Q: What surface does this 86-residue minibinder cover on its target, the probable carboxylesterase Culp7 from Mycobacterium tuberculosis?

The target sequence is: MAPGSHLVLAASEDCSSTHCVSQVGAKSLGVYAVNYPASNDFASSDFPKTVIDGIRDAGSHIQSMAMSCPQTRQVLGGYSQGAAVAGYVTSAVVPPAVPVQAVPAPMAPEVANHVAAVTLFGAPSAQFLGQYGAPPIAIGPLYQPKTLQLCADGDSICGDGNSPVAHGLYAVNGMVGQGANFAASRL

The starting binder is: MSRRKKRKLRIRGLFVGPGGLTFLFQEELPVDLYSLEEMEEIYRAARKYYKKVDRSKLSPELRELFEEIVEEFEEDMEEILEEMRQ

Folding the sequences together gives this model.
């Protein structure tokens, strides 16, 4: 799988869905990797389409799980471009200057009740996205209190640093542990 | 040459949370985007993290996985650094 894919984790006590389920400890967990051509190539002419494909796939899966397994508590996580997708899919608005028919409508407000946590690592800043003509990520008010955004010190994509090393170290810099603890506290 | 054919460094982290909920995180870093000094910095940061993981708190299965994670990383990194230092 290409970098930038993100994982929707679901924990449920009585889900009867036919979706993929994995078991960890005493809880039943389903895992879904959002299907889109992940890339760090924000300069590509394909960039708006790849992110839009990710928004569509993630949004469809979240909503389908909410309908099929309404007691399932979902966790949405993302790194780098995947964090951008996760942020956009939880927005309450269609980004300005984007053709309405090209982007899925925001998820119905009720869907937020089925998402327990959102964890974002290295999500591109408004300044970074603006360099590529992309709108800033505007996380919807129903998701803001359940979203943890983590930006490594020195990361130039989410922050104002200039270290490509910082952007690559989330797996081993302690922040994925922070994200995991945040998500676990909400399951 | 396609970026998909260039050497990538896999870095994985393992975290066991409350109730035994286990998280495996994975990143693949394109090696050609880093200088030798930057790769050495990555190596030091990852080794520091792996040293801090308390292996006695891992189940036998998770301990085996963690040992594979560390071994794979050490082998890959040593290969990469050897090539870059030539």
């Amino acid at each position: 799988m290409a970098p930038g894919s993100h994982l929707v984790l679901a924990a449920s006590e009585d889900c009867s869905s036919t979706h993929c389920v994995s078991q960890v400890g005493a809880k039943s967990l389903g895992v879904y990797a959002v299907n889109y051509p992940a890339s760090n190539d924000f300069a590509s002419s394909d960039f708006p389409k790849t992110v839009i494909d990710g928004i569509r796939d993630a949004g469809s899966h979240i909503q389908s799980m909410a309908m099929s397994c309404p007691q399932t508590r979902q966790v949405l996580g993302g790194y780098s471009q995947g964090a951008a997708v996760a942020g956009y899919v939880t927005s309450a608005v269609v980004p300005p200057a984007v053709p309405v028919q090209a982007v899925p409508a925001p998820m119905a407000p009720e869907v937020a009740n089925h998402v327990a946590a959102v964890t974002l690592f290295g999500a591109p800043s408004a300044q970074f996205l603006g360099q590529y003509g992309a709108p800033p990520i505007a996380i919807g008010p129903l998701y803001q209190p359940k979203t943890l955004q983590l930006c490594a010190d020195g990361d130039s994509i989410c922050g104002d640093g200039n270290s490509p090393v910082a952007h690559g170290l989330y797996a081993v810099n302690g922040m994925v542990g922070q994200g995991a603890n945040f998500a676990a506290s909400r399951l | 040459m396609s970026r998909r054919k260039k050497r990538k460094l896999r870095i994985r982290g393992l975290f066991v949370g409350p109730g035994g909920l286990t998280f495996l995180f994975q990143e693949e870093l394109p090696v050609d985007l880093y200088s030798l000094e930057e790769m050495e910095e990555i190596y030091r940061a990852a080794r520091k993290y792996y040293k801090k993981v308390d292996r006695s708190k891992l189940s036998p299965e998770l301990r085996e996985l963690f040992e594979e994670i560390v071994e794979e990383f050490e082998e890959d990194m040593e290969e990469i650094l050897e090539e870059m230092r030539q």

A: It covers a largely nonpolar stretch from target P164 to A184, plus nearby residues such as Y79, using two strands, a loop and its first helix. All structures and binding changes here are computed predictions, not laboratory measurements. Each variant is compared with the parent sequence, the best design so far, and only an improvement is carried forward.

Q: What do G20Y in the second strand, Y34V in the loop and E41V in the first helix do together?

A: Computed binding goes down sharply. In the parent sequence, binder Y34 hydrogen-bonds to the backbone of target P164 and, like binder E41, touches target V165, while G20 has no steady partner. The variant cannot be placed reliably, and no single substitution can be blamed.

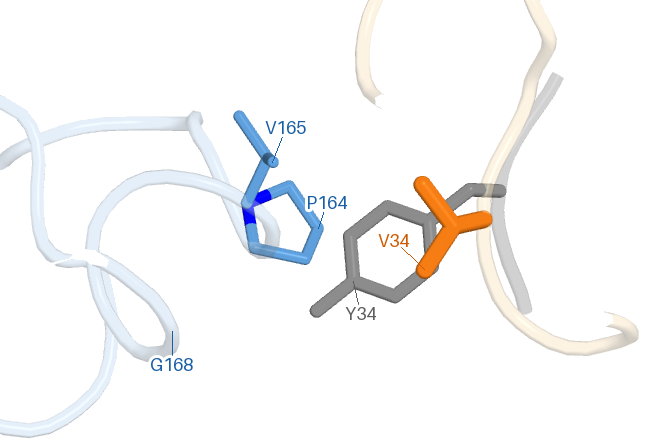
Y34V is shown with the old side chain gray, the new one orange, and target P164, V165 and G168 blue. Here and below, any dashes link polar atoms that lie close in one sampled model; the discussion ignores those that don't recur across predictions.

Q: What about F25W, in the second strand?

A: Predicted affinity is about the same. The larger ring keeps target V176 and trades A180 for F121 and A171, so there seems to be room for either aromatic.

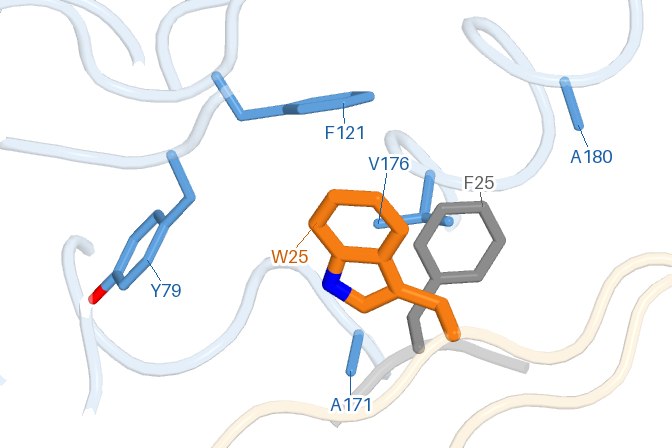
F25W is shown with target Y79, F121, A171, V176 and A180.

Q: And L29H, further along that binder strand?

A: It is a poorer predicted binder. Histidine keeps leucine's contact with target G168 and adds Y79, but binder E27 loses its hydrogen bonds to the backbone of target Y170 and A171. The polar ring may disturb that neighboring arrangement.

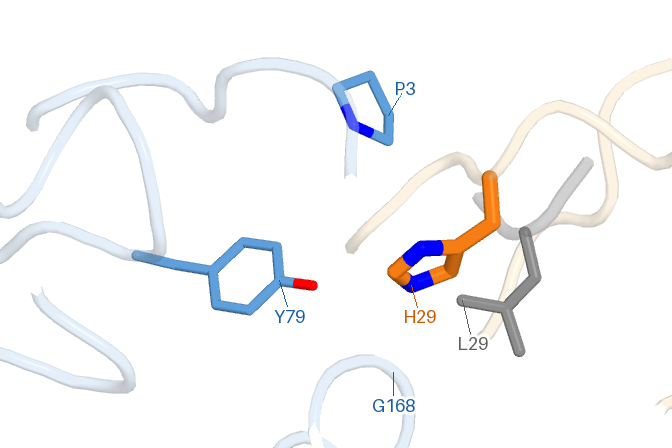
Binder L29H appears beside target P3, Y79 and G168.

Q: How does F23L, on the same strand, fare?

A: Computed binding is essentially unchanged. Leucine rests against target A180 as phenylalanine does, although the binder shifts. A smaller hydrophobic side chain apparently suffices.

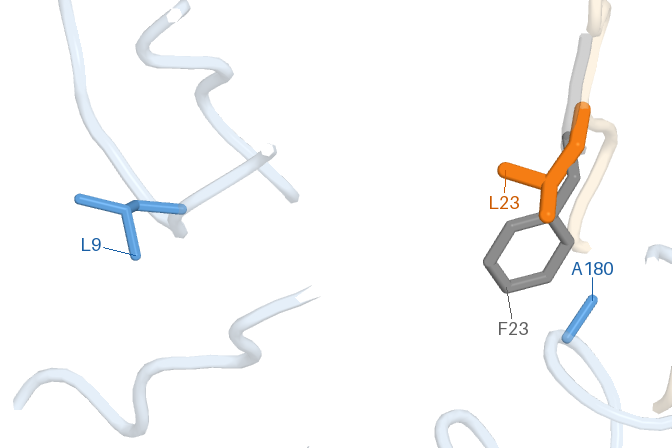
F23L is shown with target L9 and A180.

Q: What happens with Y34N in the loop?

A: Predicted affinity decreases greatly, and no reliable bound arrangement emerges. Asparagine can form hydrogen bonds, but is probably too short to replace tyrosine's bond to target P164 or its cover over P164 and V165.

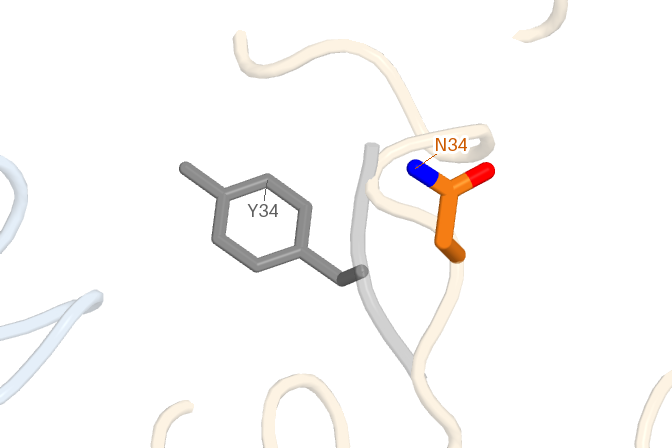
Y34N is shown with the old binder laid onto the new pose and no target residue close enough to draw.

Q: And E41Y in the first helix?

A: This is expected to be a weaker binder. Tyrosine retains target V165 and also reaches L169, but the binder moves, with its I11 leaving target V172 and its F15 leaving target A180 and N181. The local gain may come at the expense of the overall fit.

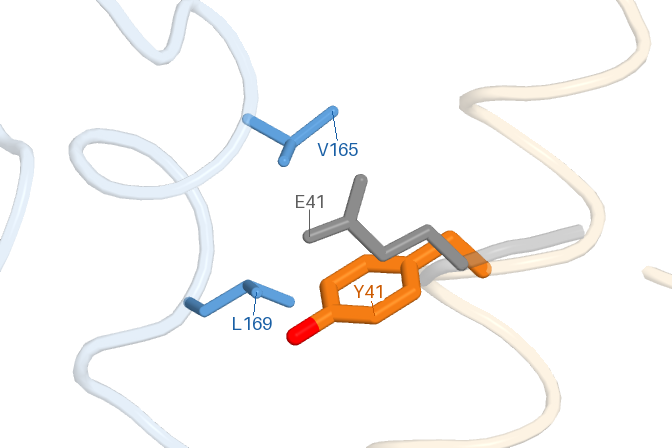
E41Y appears with target V165 and L169.

Q: What if F23L is combined with Y34M and E41M?

A: Computed binding drops steeply, leaving no dependable placement. Since F23L alone is tolerated, suspicion falls on the methionines, especially as Y34M removes the hydroxyl that can bond to target P164, but their effects are not separated.

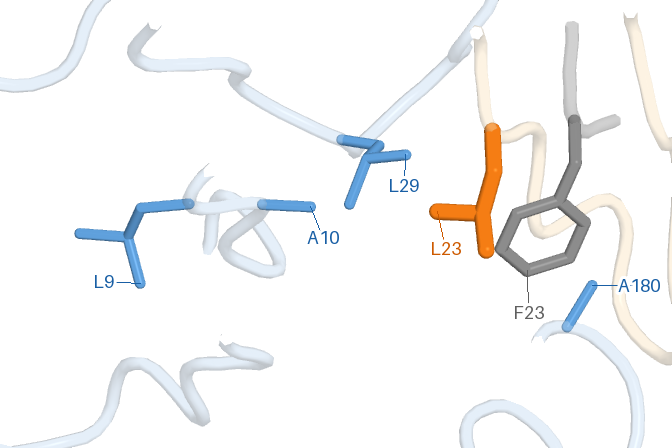
F23L is shown near target L9, A10, L29 and A180.

Q: How about Y34W alone?

A: It is a poorer predicted binder. Tryptophan still covers target P164 and V165 and adds M1 and G168, but the hydrogen bond to P164 is gone. An aromatic ring seems to do only part of tyrosine's job.

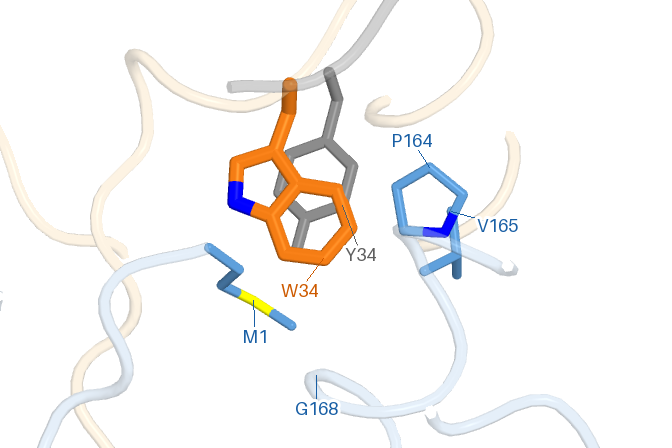
Y34W is shown with target M1, P164, V165 and G168.

Q: What does Y49R do in the first helix?

A: Predicted affinity holds about level. Both side chains lie against target V172, where arginine's hydrocarbon stem can plausibly stand in for the ring.

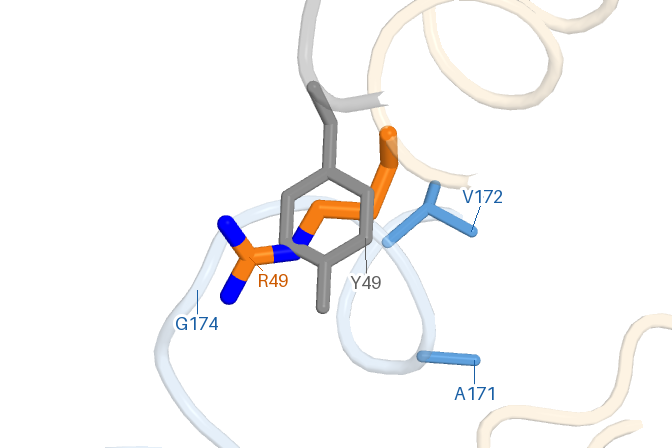
Y49R appears beside target A171, V172 and G174.

Q: And Y50L, next door?

A: Computed binding goes down. Tyrosine touches target V172, whereas leucine finds no lasting partner, perhaps because it is shorter. The binder also shifts, and its E27 loses the hydrogen bond to target Y170.

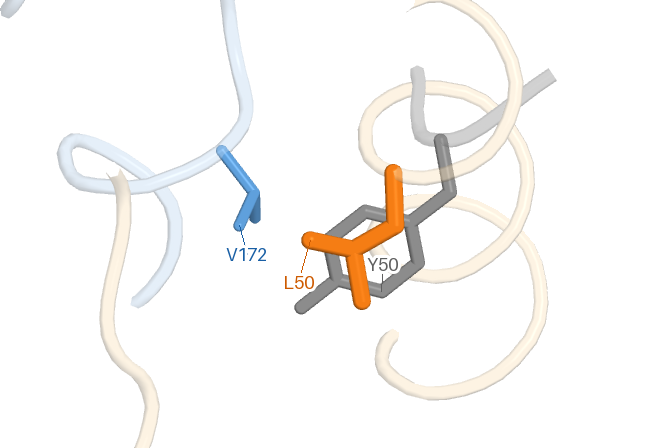
Y50L is shown with target V172.

Q: What comes of R12M, L21M and L29T across the binder's strands?

A: Predicted affinity probably decreases. Binder position 12 remains at the fringe, and M21 adds target L187 to leucine's contacts with target L29 and A184. Binder T29 gives up target G168 and only grazes N40 and Y79. That lost packing could matter, though it is not isolated.

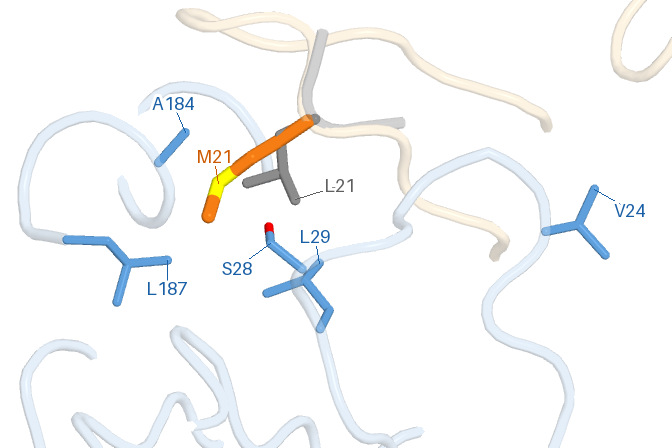
L21M is shown with target V24, S28, L29, A184 and L187.

Q: What about E38D and Y49R in the first helix, with R55K in a loop?

A: The variant is expected to be a weaker binder. Local contacts do not explain it: binder positions 38 and 49 still meet target V165 and V172 respectively, and 55 still has no steady partner. Y49R alone is neutral, which points to the other substitutions or the combination.

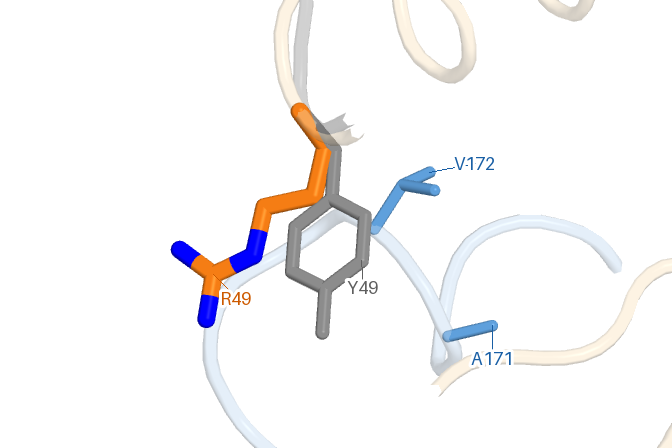
Y49R appears with target A171 and V172, with the old binder laid onto the new pose.

Q: And G20F in the second strand?

A: Computed binding stays much the same. Glycine makes no steady contact, and the ring merely brushes target Q23 and V24, so it presumably buries little surface.

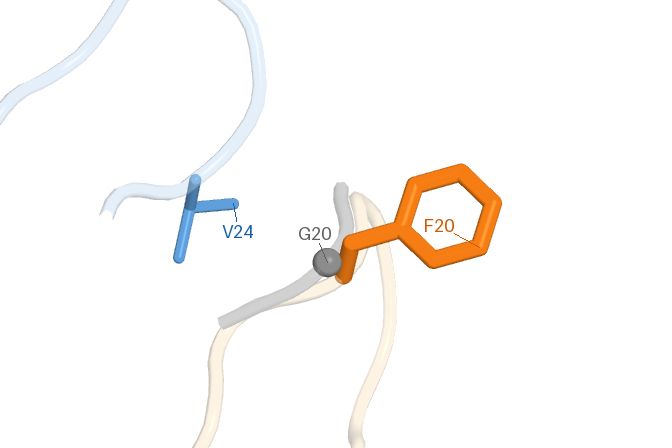
G20F is shown beside target V24.

Q: What does G13S do in the first strand?

A: It is a better predicted binder. Glycine hardly reaches target A171, while serine sits against it and hydrogen-bonds to its backbone. A small hydroxyl seems to suit this gap, even though binder E27 loses its bond to target Y170. G13S joins the parent sequence.

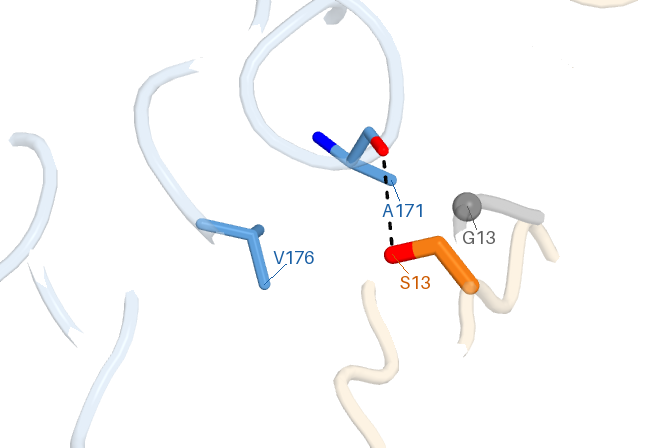
G13S is shown with target A171 and V176.

Q: How do T22Q, F23Y and L24S fare in the second strand?

A: Predicted affinity decreases. Binder Y23 hydrogen-bonds to target T119 and keeps A180, but exchanges A183 and A184 for F121 and V176. Binder position 22 stays marginal, and 24 loses its faint touch on target Q23. The binder shifts, and its S13 packing and E27 hydrogen bond at target A171 disappear, which may outweigh the new bond.

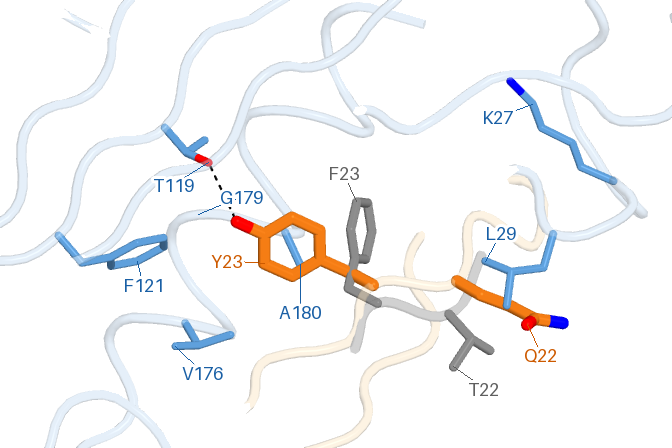
F23Y and T22Q appear with target K27, L29, T119, F121, V176 and A180.

Q: What about E27Q in the second strand, A45V in the first helix and E78K in the second?

A: Computed binding goes up, and all three enter the parent sequence. Binder Q27 keeps glutamate's hydrogen bond to the backbone of target A171 and adds bonds to Y79 and the Y170 backbone. Its amide can donate hydrogen bonds as well as accept them, unlike a charged carboxylate. Binder V45 meets target L169 as alanine does, and K78 has no steady contact. Glutamine is a plausible cause, but the credit cannot be divided.

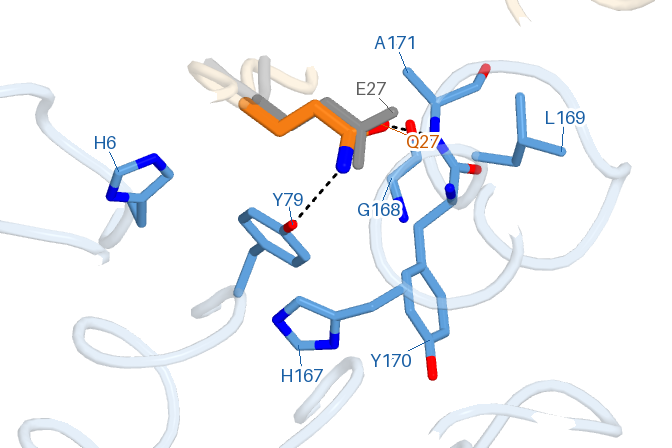
E27Q is shown with target residues including Y79, G168, Y170 and A171.

Q: And A46V in the first helix?

A: Predicted affinity increases slightly, so the parent sequence takes it on. Both residues touch target V172, and valine may fill the space more snugly, although binder Y50 loses its own contact there.

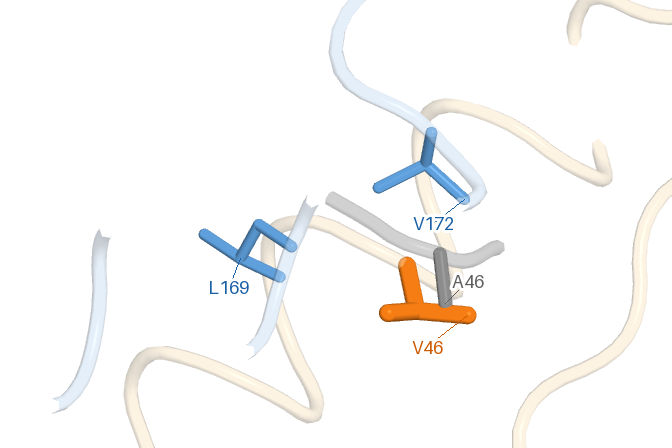
A46V appears beside target L169 and V172.

Q: What happens with F15K in the first strand?

A: There is little change in computed binding. Lysine keeps target G177 and A180, presumably through its hydrocarbon stem, and lets go of N181. The ring appears dispensable.

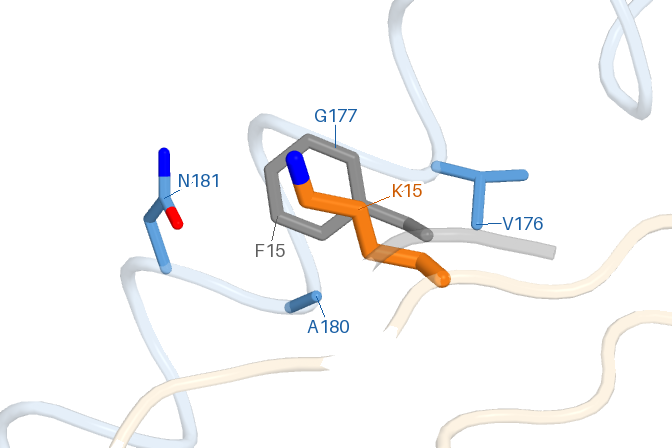
F15K is shown with target V176, G177, A180 and N181.

Q: And F23L and E28N in the second strand, with I42T in the first helix?

A: That is a poorer predicted binder. Binder E28 lies against target G4 and H6, with a backbone-to-backbone hydrogen bond to G4, whereas N28 bonds to target S12 in a shifted complex. Binder T42 only skims target V165 and L169, which isoleucine covers, and binder L23 keeps target A180 but loses A183. F23L is neutral in an earlier parent sequence, so the other two are likelier causes.

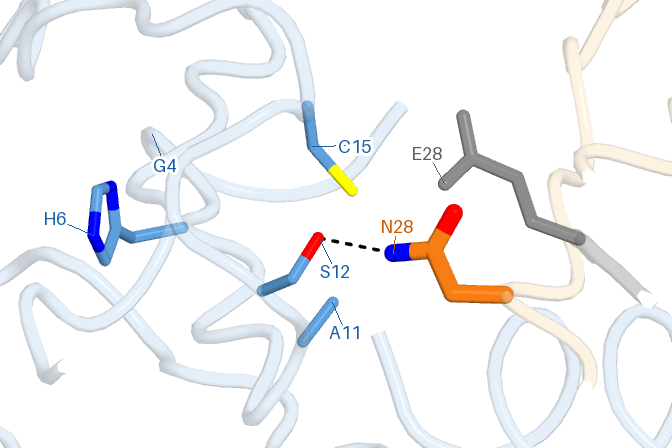
E28N is shown with target G4, H6, A11, S12 and C15.

Q: Which design is best overall?

A: The one carrying G13S, E27Q, A45V, A46V and E78K, which is expected to be a far stronger binder than the start and has a confidently predicted interface.

Its sequence is: MSRRKKRKLRIRSLFVGPGGLTFLFQQELPVDLYSLEEMEEIYRVVRKYYKKVDRSKLSPELRELFEEIVEEFEEDMKEILEEMRQ

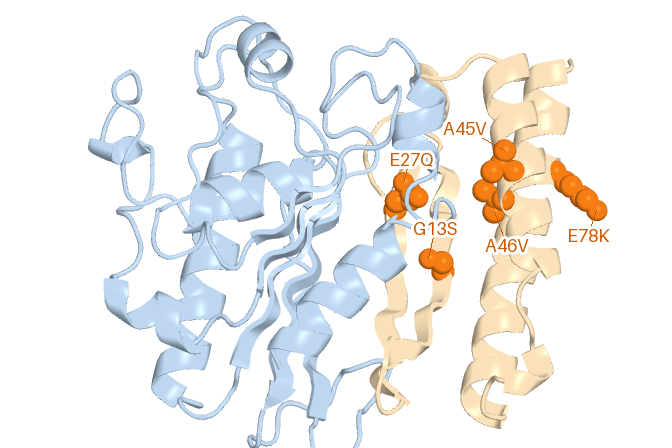
The final complex is shown with the target pale blue, the binder pale orange, and side chains that differ from the start as orange spheres.

Q: What does this target want from a binder?

A: The predictions favor hydrogen bonds to its exposed backbone, surrounded by nonpolar packing. In the best design, binder S13 bonds to target A171, binder Y34 to target P164, and binder Q27 to target G168, Y170 and A171, as well as Y79. The backbone of binder E28 pairs with target G4.

Around these, binder L21, F23 and F25 cover the target helix from V176 to A184, binder L29 meets target G168, and the branched I42, V45 and V46 of the binder cover target V165, L169 and V172. Taken singly, leucine at binder position 23, tryptophan at 25, lysine at 15 and arginine at 49 are tolerated.

The predictions disfavor replacing binder Y34, and likewise histidine at 29, tyrosine at 41 or leucine at 50. Extra contacts are no gain in themselves, and the modelled improvements come from modest substitutions that build on partners already within reach.